# Fitting a nanobody to DNA polymerase III subunit epsilon

This site on DNA polymerase III subunit epsilon from Boudabousia tangfeifanii sets an acidic helix beside β-strands, mixing charged, polar and aromatic groups. A binder must cover that surface while compensating for the water it displaces. All structures and outcomes here are computed predictions, and real binding may differ.

Target: MPTPAQLLVPSFVAVDFETANRAGAESACQIALVSVVEGQIAGRYTTYLLPPEEYGHFEFTYLHGIDEETVANAPTWHEVAEDIADFVDQRPVYAHNASFDQGVWRALDRYYQLETMPPEFYCSYRTAQKLVPNLINYKLPTVVHALDPAFNLDHHQADSDAEACARIIIALQQKLKRLGY

Starting nanobody: QVQLQESGGGLVQAGGSLRLSCAASGRNFINIMMGWFRQAPGKEREFVATILWSGRRTYYTDSVKGRFTISRDNAKNTVYLQMNSLKPDDTAVYYCAADNNLSYDFSKESSYAYWGQGTQVTVSS

Numbering is sequential along each chain, without an antibody scheme. Mutations are always in the nanobody, and the parent is the best design so far.

## Candidate 1

Q: N28 (CDR1) rests against target A42. In CDR3, N101 touches target R44, and L102 forms backbone hydrogen bonds with target R44 and T46. Do N28P, N101T and L102I compromise predicted binding?

A: No, they strengthen it, making this the parent. P28 has no stable contact, T101 still touches R44, and I102 keeps the backbone bonds while adding contact with target Y45. Threonine and isoleucine favor extended backbones, which may suit this strand pairing, but no mutation is tested alone.

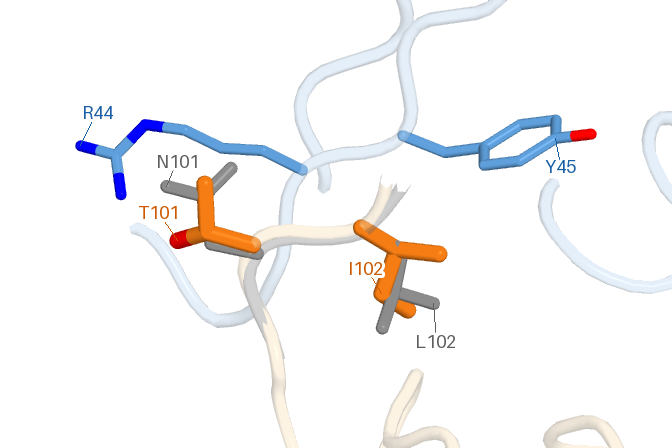
L102I and N101T beside target R44 and Y45, with old side chains gray, new ones orange and target residues blue. Throughout, dashed lines are the polar contacts of just the one model drawn; the text follows the consensus of the predictions, so the two can differ.

## Candidate 2

Q: N31 (CDR1) hydrogen-bonds to target S35, R91 and the F87 backbone. Is the N31A variant a stronger or weaker predicted binder than the parent?

A: Much weaker, with no reliable binding mode. Alanine lacks the amide that probably anchors this loop.

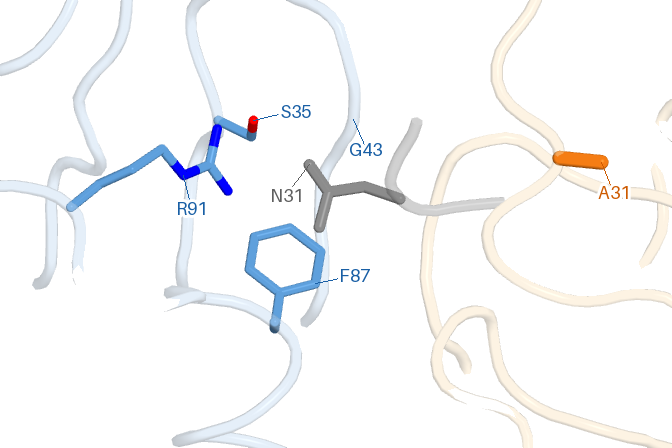
N31A, overlaid on the parent's pose, with target S35, F87 and R91.

## Candidate 3

Q: What would you expect from N31L, replacing that same amide, together with S111A at a CDR3 position without stable contact?

A: Much weaker predicted binding, and no dependable placement. Leucine cannot make the amide's hydrogen bonds, although S111A could also contribute.

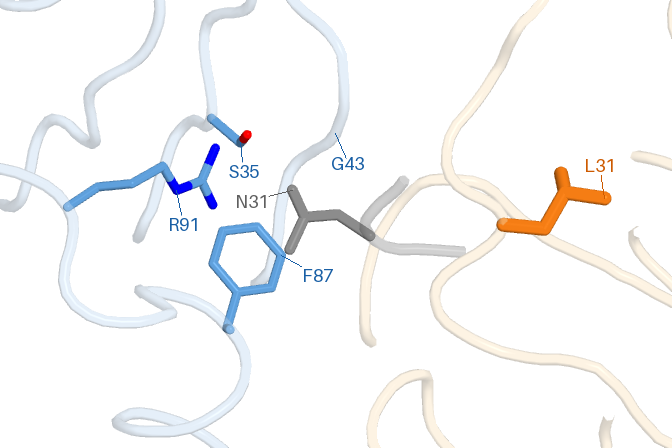
N31L, overlaid on the parent's pose, near target S35, F87 and R91.

## Candidate 4

Q: N31 also nestles against target S35 and F87. With N31L alone, is modelled binding tightened or loosened?

A: Greatly loosened, again without a trustworthy pose, so S111A is not needed to explain the previous loss. Leucine is close to asparagine in size, suggesting that this position needs polarity.

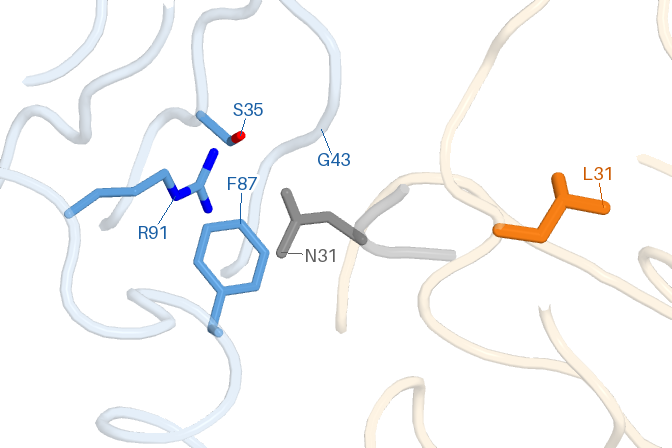
N31L on the parent's pose, beside target S35, G43, F87 and R91.

## Candidate 5

Q: R56 (CDR2) forms salt bridges with target E82 and D86, while T101 touches target R44. Do R56G and T101Y compromise predicted binding?

A: Yes, severely. Y101 keeps the R44 contact and hydrogen-bonds to target D159, but G56 makes no lasting contact. Losing a positive charge beside the acidic helix is a plausible, unisolated cause.

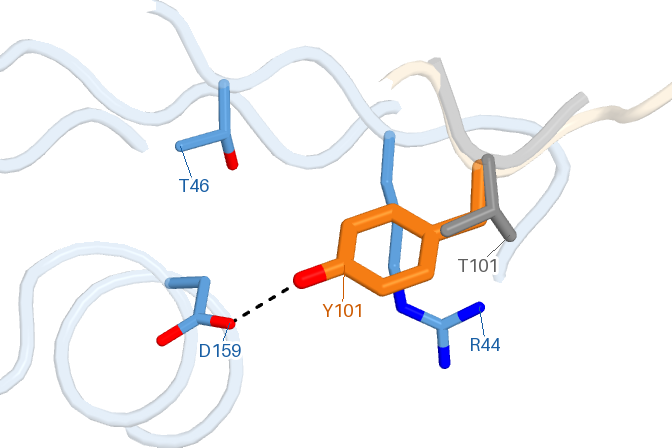
T101Y with target R44, T46 and D159.

## Candidate 6

Q: R56Y replaces the same salt-bridging arginine, and I102L restores leucine against target R44, Y45 and T46. Is the predicted binder stronger or weaker?

A: Far weaker, with no convincing pose. The starting design docks with L102, so suspicion falls mainly on the lost charge.

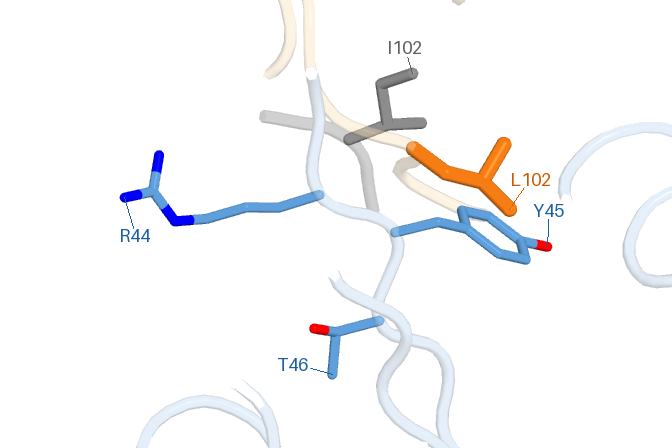
I102L, overlaid on the parent's pose, with target R44, Y45 and T46.

## Candidate 7

Q: N31L removes the amide bonded to target S35 and R91, and D99S changes a CDR3 residue without stable contact. What should happen to binding?

A: It is predicted to weaken sharply, leaving the placement uncertain. N31L does this alone, so little is learned about D99S.

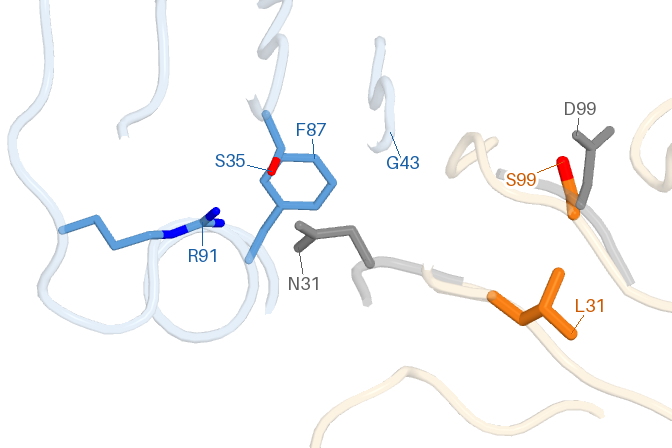
N31L and D99S, overlaid on the parent's pose, with target S35, F87 and R91.

## Candidate 8

Q: M33 (CDR1) has no stable contact, and S103 (CDR3) grazes target Y45 and T46. With M33I and S103Y, is modelled binding tightened or loosened?

A: Tightened, and both mutations carry forward. Y103 lies against T46 and hydrogen-bonds to target D159. Nanobody Y104 gains a backbone bond to T46, and nanobody F106 meets Y45. Tyrosine's reach probably helps, though I33, still without contact, may act indirectly.

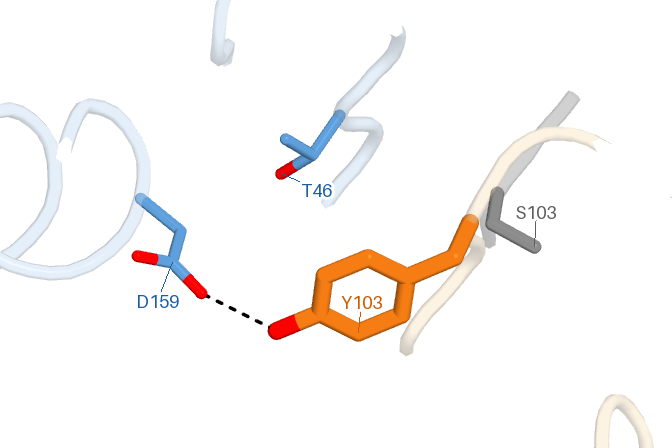
S103Y with target T46 and D159.

## Candidate 9

Q: W53 (CDR2) covers target Y45, D83, D86 and F87, while N100 (CDR3) hydrogen-bonds to the backbone of target A42 and R44. Do W53L and N100G compromise predicted binding?

A: Yes, heavily, and no credible pose emerges. Leucine offers less surface than tryptophan, and glycine may loosen the paired strand; either could be responsible.

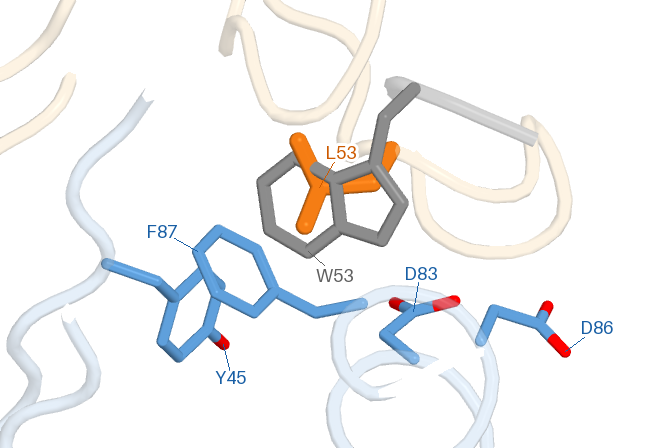
W53L with target Y45, D83, D86 and F87.

## Candidate 10

Q: Neither P28 nor D99 touches the target consistently. Do P28N and D99S give a stronger or weaker predicted binder?

A: A stronger one, which becomes the parent. N28 brushes target I41 and A42, while S99 makes no stable contact. Nanobody W53 gains a backbone bond to target D86 but loses some contact with D83, and nanobody N31 loses its bond to target F87. These contacts do not clearly explain the gain.

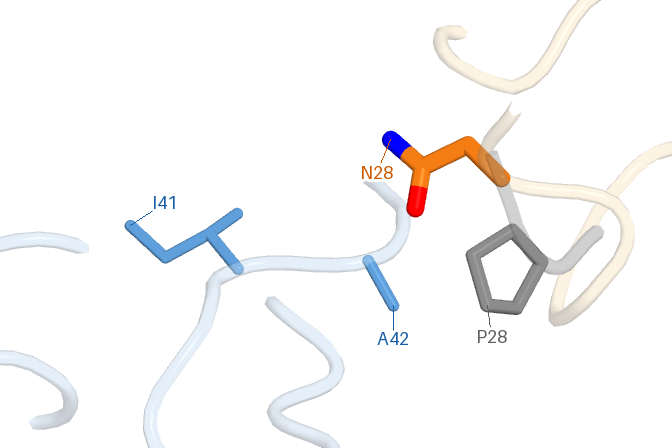
P28N with target I41 and A42.

## Candidate 11

Q: N31 now hydrogen-bonds to target S35, and Y103 lies against target T46. What would you expect from N31L with Y103S?

A: A large drop in predicted binding. L31 loses contact and S103 only skims the strand. Nanobody W53 leaves target Y45, D86 and F87 for D89, suggesting that the damage spreads beyond the mutated positions.

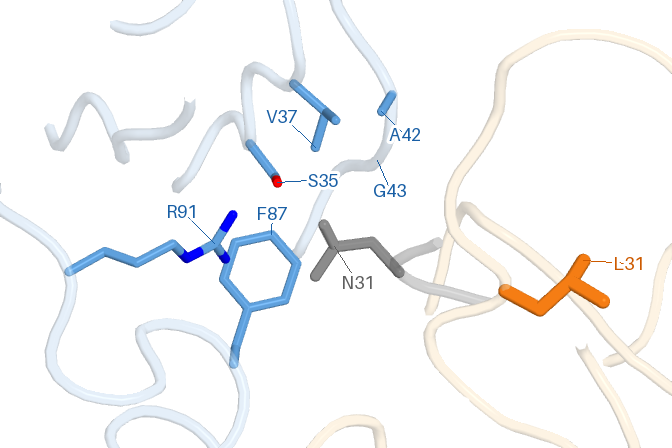
N31L with target S35, V37, A42, F87 and R91.

## Candidate 12

Q: N28, N31 and Y103 touch target A42, S35 and T46, respectively. With N28T, N31L and Y103N, is modelled binding tightened or loosened?

A: Greatly loosened, and the nanobody shifts. T28 and L31 lack stable contacts, N103 hardly reaches T46, and nanobody W53 again moves to target D89. Losing the N31 amide is probably enough.

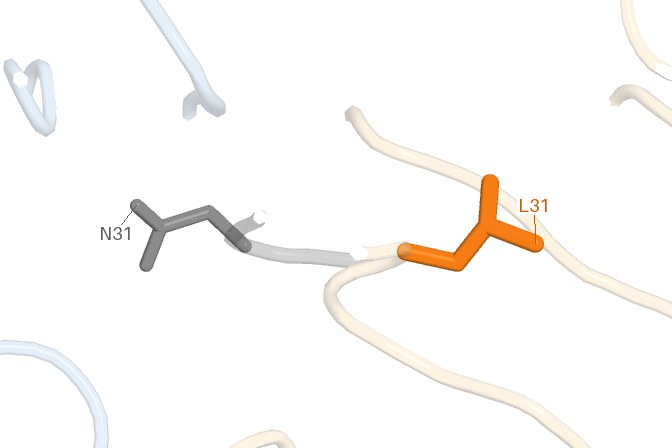
N31L, with the parent overlaid on the candidate's pose and no target residue near enough to draw.

## Candidate 13

Q: N100 and Y104 pair their backbones with target R44 and T46, respectively, and the Y104 ring touches target T47 and P75. Do N100F and Y104S compromise predicted binding?

A: No, it is about equal, and the parent stays. The ring contacts disappear but both backbone bonds survive, suggesting that the main chain matters most here, unless the mutations offset each other.

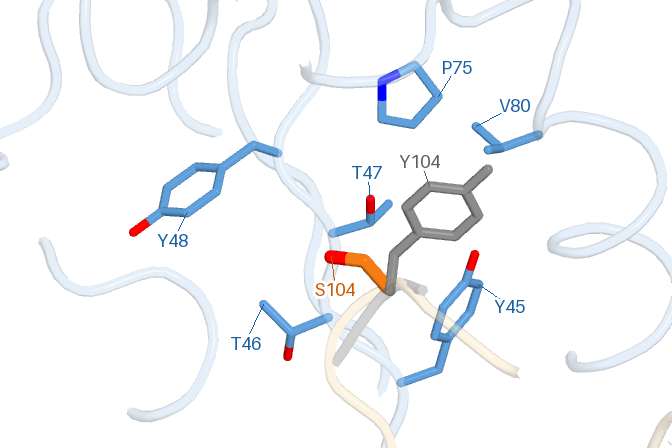
Y104S with target T46, T47, P75 and V80.

## Candidate 14

Q: I32 (CDR1) has no stable target contact. Is the I32F variant a stronger or weaker predicted binder?

A: Stronger, so it becomes the parent. F32 makes no stable contact either. Nanobody N100 gains a bond to the target A42 backbone, while nanobody I30 and N31 lose packing against target V37 and S35. The ring may adjust the loops, but the contacts leave the reason open.

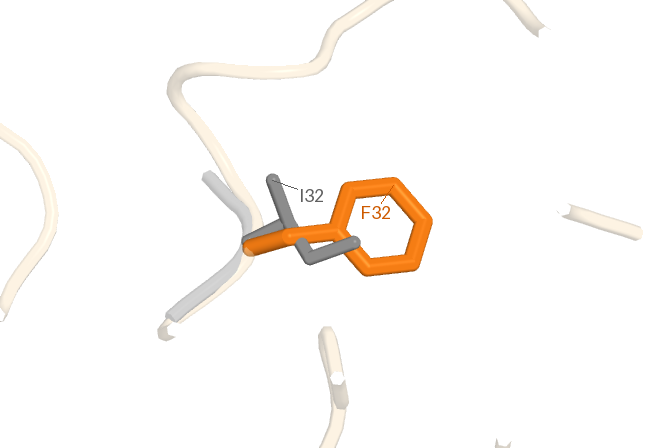
I32F, with no target residue near enough to draw.

## Candidate 15

Q: L52 (CDR2) sits against target D83. What would you expect L52G to do?

A: Weaken predicted binding greatly. G52 only grazes target D86, and nanobody Y103 loses its bond to target D159. Leucine probably fills space and supports the neighboring loops.

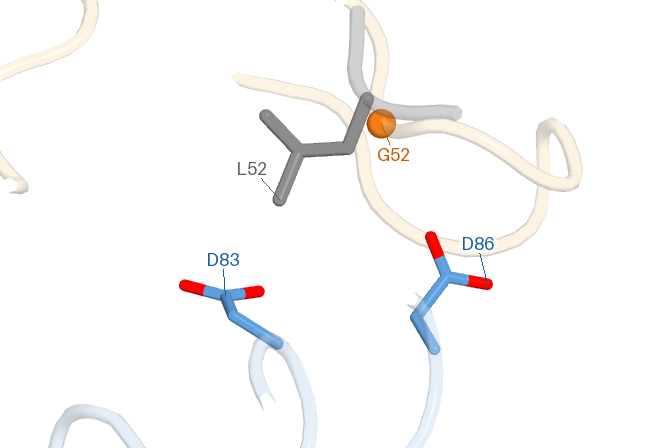
L52G with target D83 and D86.

## Candidate 16

Q: L52 touches target D83, and F106 (CDR3) touches target Y45. With L52I and F106R, is modelled binding tightened or loosened?

A: Greatly loosened, with no reliable pose. Isoleucine branches closer to the backbone and may fit poorly, while arginine puts charge into an aromatic contact. Their effects cannot be separated.

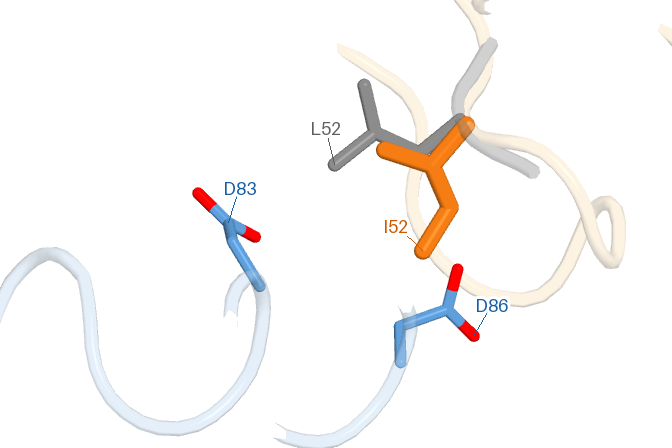
L52I, overlaid on the parent's pose, with target D83 and D86.

## The resulting design

Candidate 14 is the best overall, with a confidently modelled interface and much stronger predicted binding than the start. It carries I32F, M33I, D99S, N101T, L102I and S103Y.

Final nanobody: QVQLQESGGGLVQAGGSLRLSCAASGRNFINFIMGWFRQAPGKEREFVATILWSGRRTYYTDSVKGRFTISRDNAKNTVYLQMNSLKPDDTAVYYCAASNTIYYDFSKESSYAYWGQGTQVTVSS

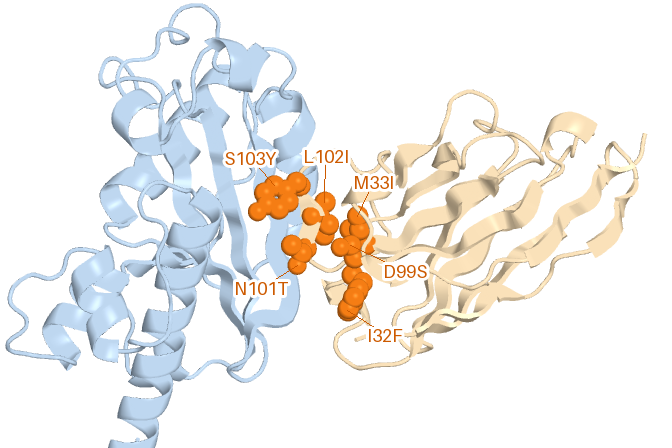
The final complex, with the target pale blue, the nanobody pale orange and side chains that differ from the start as orange spheres.

## What this target wants

The predictions favor a CDR3 whose backbone, at positions 100, 102 and 104, pairs with target R44 and T46. Side chains at 100 and 104 appear adaptable. The best design adds T101 against target R44, I102 and F106 against target Y45, and Y103 reaching target D159.

Toward the acidic helix, they favor nanobody arginines at 56 and 57, hydrogen-bond donors at 54 and 59, leucine at 52, and tryptophan at 53 spanning target Y45 and F87. In CDR1, they favor the N31 amide bonded to target S35, and phenylalanine at 32 despite its lack of stable contact.

The clearest things to avoid are nonpolar replacements at 31 and glycine at 52. Removing the charge at 56, shrinking W53 or putting charge at 106 also looks risky, though each is tested only alongside another mutation.